Engineer: The target is a DUF721 domain-containing protein from a Patescibacteria bacterium, and the binder is an antibody Fv.

Target: MFEPISRIISKRADRFSFKREILAVEVCQIWPKIIARLFNKETVDYTKALSFRDGVLIVRVQSPALMQEFQIENENIIASLNREARKNIIQKIIYKM

Starting design: VH: EVQLQQSGPELVKPGASVKMSCKASGYTFTNHTMHWVKQKPGQGLEWIGYINPRNGKIKYNEKFKGKATLTSDKSSSTAYMELSSLTSEDSAVYYCARSFPTFYWGQGTLVTVSA VL: DIVMTQSPATLSVTPGDRVSLSCRASQSSRFSVHWYRQKSHESPRLLIKYGKQLESGIPSRFSGSGSGSDFTLSINSVEPEDVGVYYCQNTAQLPYTFGSGTKLEIK

Modelled complex:
């Protein structure tokens, strides 16, 4: 089965993009599980994991109090997320309203 | 069940130092920050600061910088606070509290500074 | 720093009365106020979190309301065990700050 060089290059780019999308979905799905475990289900409802790329997880948070509380616990949250992911891929969380 | 067991009451002289402890059980000690709160007799509550037992990072209320020193020991699941250069203004009950989603409070340590 | 102002300082009531305790923040805040009750010789106990969420195990006669900078804790039928000092807390920014408290007494 022979493929032209341009198709081989395109196929590798598609796999890299696909792997990146799968990872982003997986990390964003880990967020509510970990927040429920560390805190509670009610807290999950005030948050939304929006995206993950290049080690940065972006999370929407619905209140300044919750944002402040997450920032205080941030390193503990990152550690728990990475343990669930079974690798150290989350480097930073950016909280936004 | 989350429990925070604090050390017993202290009667100390002005100018001395005191170190109190807060032993945690019923949760993973390194998963949550530990906060400290001051309550003078018959008065309200003042937040002192927190320590993250995972990495030792600390945040103080500016009012207590130089007065309070926070430390922790992961192996014993114990947080500590030392108060220095004691004056009568330091006479209070001091609480440890595990934060978020709810504060779980210790029973308090009474410090009495008496001439 | 956010200053939390509570009123009244003392509230004397008869069992069964409906009461409201006021807490005002010096800056506008949303989901940043917790309410505690402290009975004599006890540590504070969380009643209401994020302005309106009833903490597990707290009787439904307690409720929280308010937005912006003005918050209210309500007890729709006071029981004798409700005596104590009630504190509101800012958790929206550091330093965390508490109100001066409202003492609830039974006549």

What is the site like?

Analyst: It is mostly helical, mixing hydrophobic and acidic side chains. Every structure and binding effect here is computed, not measured. Numbering is sequential along each chain; residues marked heavy or light are the binder's, and the rest are the target's.

Heavy T33, heavy Y50 and light L94 surround I72, and light L94 also meets Q68. Heavy T33 and heavy S99 hydrogen-bond to E73. Heavy F100 rests on E69, heavy P101 on F39, and light F31 on Y46. This design is our initial baseline.

Engineer: What's the verdict on heavy N31→M with light Y96→N?

Analyst: Unfavorable: much weaker predicted binding. Heavy N31 only grazes N76, and light Y96 grazes I72. The mutant has no reliable pose, and such faint contacts don't explain the drop.

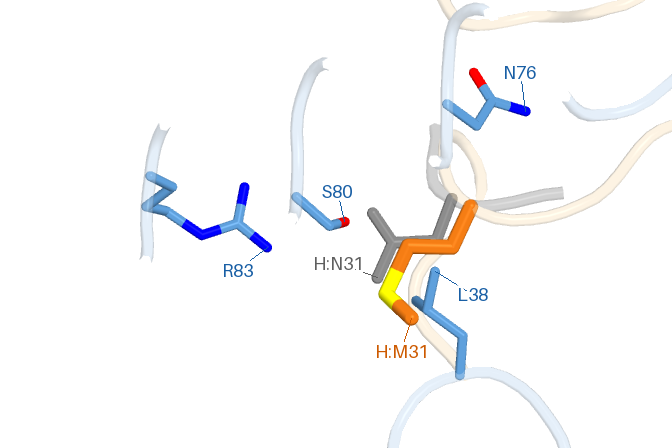
Heavy N31→M overlaid on the baseline pose near L38 and N76, with the old side chain gray, the new orange and target residues blue. Throughout, dashed lines are the polar contacts of just the one model drawn; some don't hold up in repeat predictions, and the text doesn't count them.

Engineer: Rank heavy N52→Y plus heavy N55→E against the baseline.

Analyst: The baseline is predicted to bind far more strongly. Both asparagines lie at the edge of E75. Added bulk or a like charge could be unwelcome there, but the mutant's placement is too uncertain to tell.

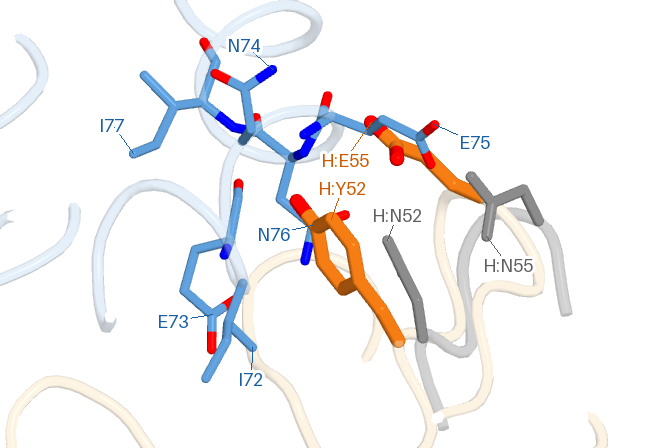
Heavy N52→Y and heavy N55→E overlaid on the baseline pose near E75.

Engineer: Does heavy N55→L with light Q53→N reduce affinity?

Analyst: Yes, predicted affinity falls, and the pose becomes uncertain. Heavy N55 only brushes E75 and light Q53 has no consistent contact, so the cause is unclear.

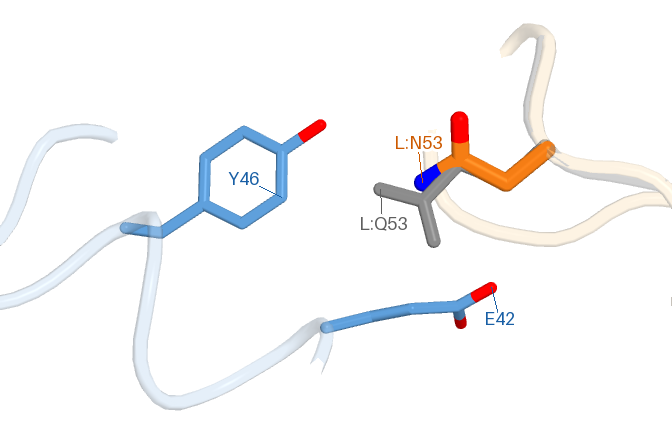
Light Q53→N overlaid on the baseline pose near E42 and Y46.

Engineer: Say whether heavy T33→R with heavy Y50→I raises binding.

Analyst: It doesn't; predicted binding drops sharply, with no dependable pose. Both original residues contact I72, and the threonine also bonds to E73. Arginine may be too long for that spot, while isoleucine lacks tyrosine's broad ring.

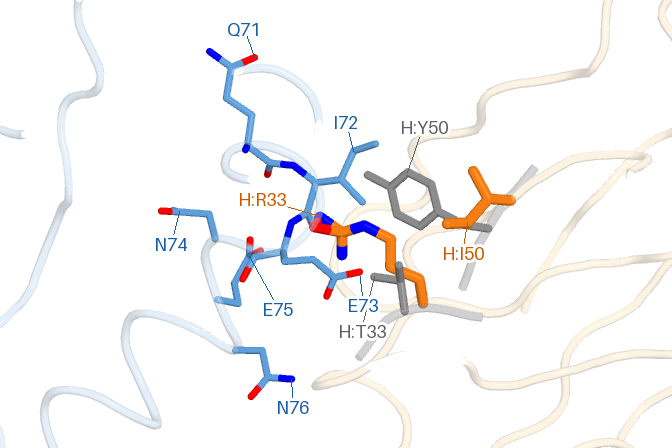
Heavy T33→R and heavy Y50→I beside I72 and E73.

Engineer: Would heavy H32→K with light T91→S be a gain or a loss?

Analyst: A predicted loss. Heavy H32 skims E73 and N76, and light T91 skims E69. Lysine might seem suited to this acidic surface, but the mutant yields no trustworthy pose to show any pairing.

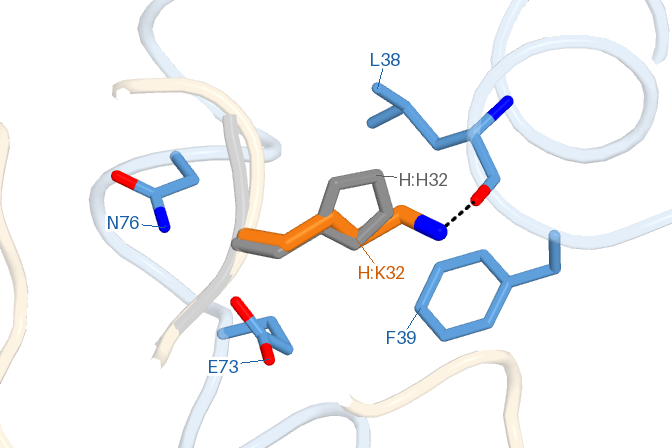
Heavy H32→K near E73 and N76.

Engineer: What's the call on heavy F100→D with light Q53→N?

Analyst: Favorable: much stronger predicted binding. In CDR-H3, a ring against acidic E69 gives way to an aspartate that hydrogen-bonds to N76. Neighboring heavy P101 gains contact with L38 and E73, while light N53 just brushes F39 and N40. A short polar side chain may let the loop seat better, though neither edit is tested alone. Both carry into the new baseline.

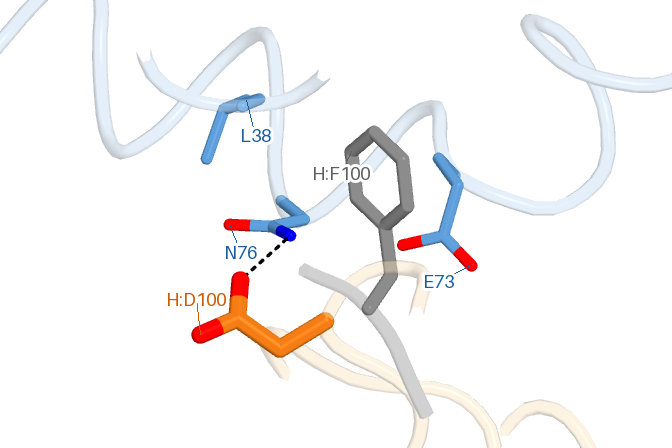
Heavy F100→D near L38, E73 and N76, with the old binder overlaid on the new pose.

Engineer: Which binds more strongly, the baseline or heavy D100→L plus light L94→Y?

Analyst: The baseline, by a wide predicted margin; the mutant has no settled pose. Leucine's side chain cannot supply aspartate's bond to N76. Light L94 fits against Q68 and I72, with a backbone hydrogen bond to Q68, and tyrosine may crowd that space.

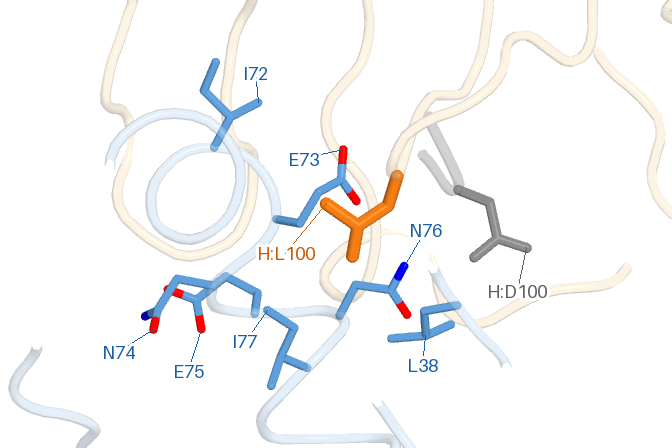
Heavy D100→L overlaid on the baseline pose near E73 and N76.

Engineer: Does light F31→E with light Y96→M lower affinity?

Analyst: Yes, predicted affinity falls steeply, and the pose is unresolved. Light F31 now lies against E42, T43 and Y46, and light Y96 against I72. The edits remove both rings and may put like charges together at E42.

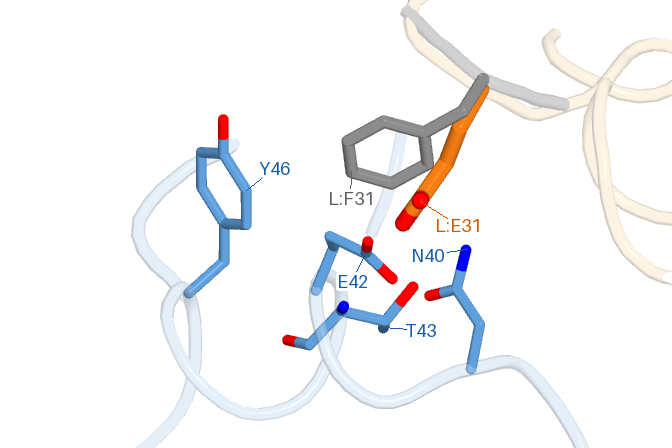
Light F31→E overlaid on the baseline pose near E42, T43 and Y46.

Engineer: Does light F31→W with light Y50→V raise binding?

Analyst: No, predicted binding is far lower, without a credible pose. Tryptophan may be too large for the phenylalanine's spot by Y46, and valine may not reach F39 and N40 as light Y50 does.

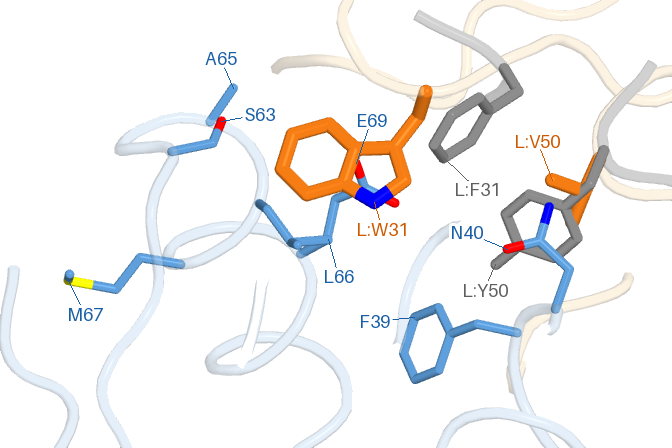
Light F31→W and light Y50→V overlaid on the baseline pose near F39, N40 and L66.

Engineer: Is heavy R54→K with light R30→L a gain or a loss?

Analyst: A predicted gain, despite giving up two salt bridges. Heavy K54 still touches E75 but lacks arginine's ion pair. Light position 30 trades its bridge to E69 for leucine packing against Y46 and L66. Light F31 adds N40 and L66, and light K49 bonds to the R37 backbone, although light L94 loses its bond to Q68. Better hydrophobic coverage plausibly outweighs the losses, but the edits can't be separated. Both join the baseline.

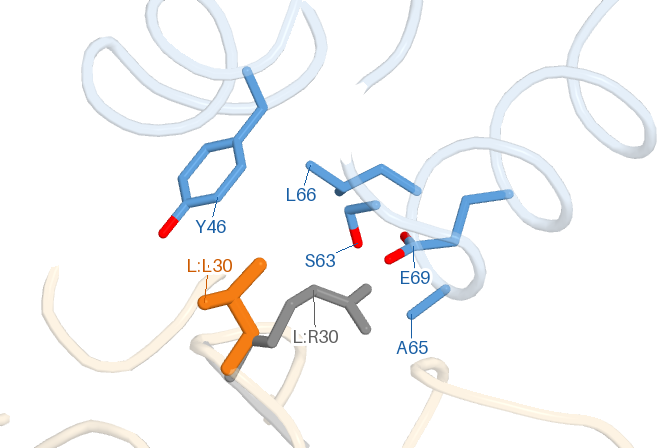
Light R30→L near Y46, L66 and E69.

Engineer: What's the verdict on heavy N31→T with light K49→V?

Analyst: Unfavorable: far weaker predicted binding. Heavy T31 preserves the asparagine's backbone bond to N76 and contact with A79. Light K49, a framework residue, bonds to the backbones of R37 and L38, whereas valine makes no lasting contact. That loss is the likelier cause.

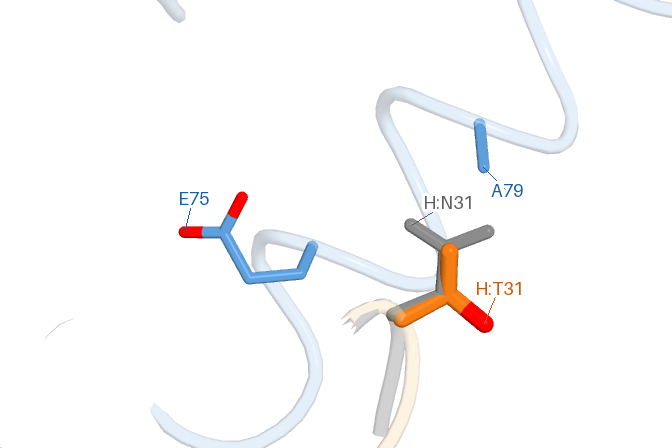
Heavy N31→T near E75 and A79.

Engineer: How does heavy D100→S plus light T91→Y rank against the baseline?

Analyst: The baseline is predicted to be much stronger. Serine loses the N76 bond, only grazing it and E73. Light Y91 gains a hydrogen bond to E73, where threonine merely skimmed E69, but light Y96 leaves I72 and light K49 loses its L38 bond. One new bond apparently can't repay those losses.

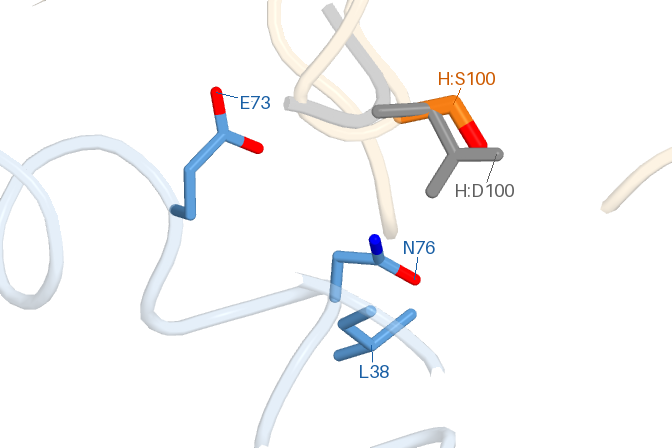
Heavy D100→S near L38, E73 and N76.

Engineer: Does heavy N55→Y with light F31→R reduce affinity?

Analyst: Yes, heavily in the prediction, and no firm pose emerges. Heavy N55 is marginal at E75, but light F31 nestles among N40, E42, T43, Y46 and L66. Flexible, charged arginine is probably a poor substitute for that ring.

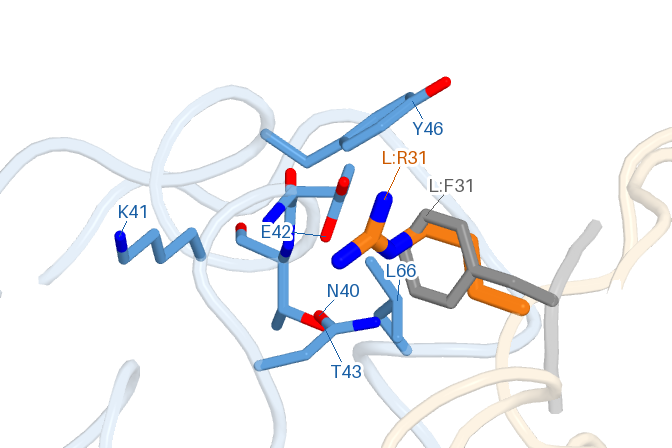
Light F31→R overlaid on the baseline pose near E42, Y46 and L66.

Engineer: Say whether light F31→I with light S32→N raises binding.

Analyst: It doesn't; predicted binding declines. Light N32 keeps serine's hydrogen bond to E69, but light I31 retains only L66 from the ring's contacts. Light L30 comes off Y46 and L66, and light K49 loses its L38 bond. Hydrophobicity alone seems insufficient at light position 31.

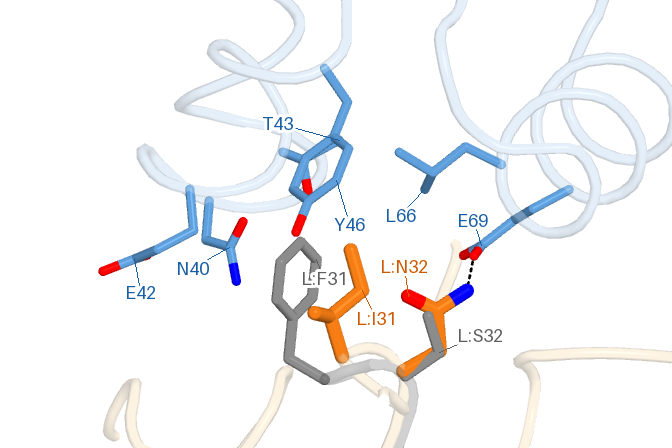
Light F31→I and light S32→N near Y46, L66 and E69.

Engineer: Would light L30→I with light Y50→H be a gain or a loss?

Analyst: A large predicted loss, with the pose undetermined. Light L30 covers Y46 and L66, while light Y50 meets F39 and N40 and bonds to E69. Isoleucine branches differently and histidine is shorter, so either could spoil the fit.

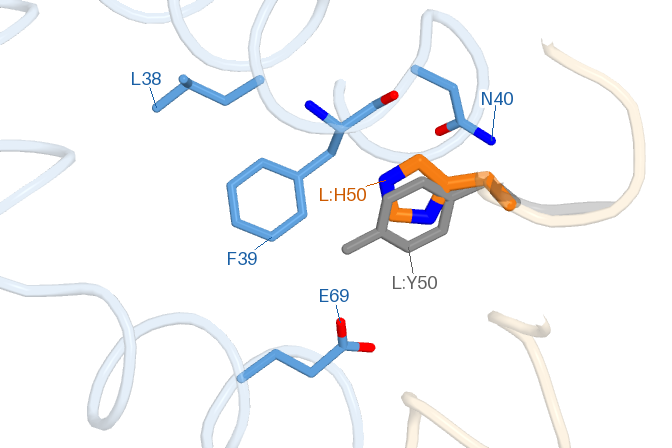
Light Y50→H overlaid on the baseline pose near F39, N40 and E69.

Engineer: Which design comes out best overall?

Analyst: The one carrying heavy R54→K, heavy F100→D, light R30→L and light Q53→N. Its modelled interface is confident, and its predicted binding is far stronger than the start's.

Final design: VH: EVQLQQSGPELVKPGASVKMSCKASGYTFTNHTMHWVKQKPGQGLEWIGYINPKNGKIKYNEKFKGKATLTSDKSSSTAYMELSSLTSEDSAVYYCARSDPTFYWGQGTLVTVSA VL: DIVMTQSPATLSVTPGDRVSLSCRASQSSLFSVHWYRQKSHESPRLLIKYGKNLESGIPSRFSGSGSGSDFTLSINSVEPEDVGVYYCQNTAQLPYTFGSGTKLEIK

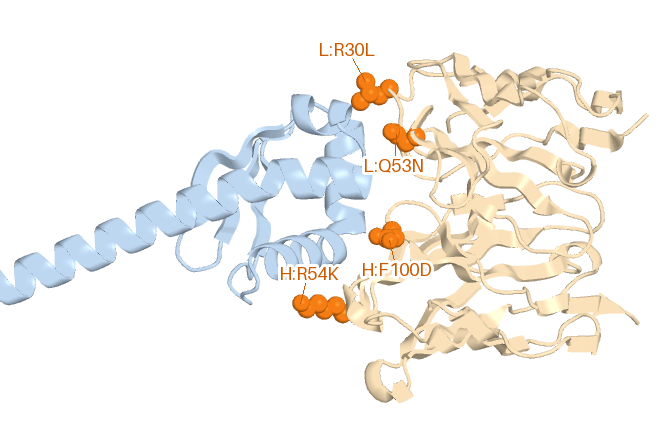
The whole final complex, target pale blue and binder pale orange, with side chains that differ from the start as orange spheres.

Engineer: What does this target want from a binder?

Analyst: The predictions favor close-fitting hydrophobic side chains: leucine at light 30 and phenylalanine at light 31 over Y46 and L66, and heavy P101 on L38 and F39. Around I72, they favor keeping heavy T33, heavy Y50, light L94 and light Y96.

The favored polar contacts are aspartate at heavy 100 to N76, heavy S99 to E73, light S32 and light Y50 to E69, and light K49 to the R37 and L38 backbone.

Every mutant has paired edits, so single-position preferences remain inferences. Still, the predictions argue against replacing light F31, shrinking the contacting tyrosines, losing the bonds from heavy D100 or light K49, or adding positive charge simply because the site is acidic.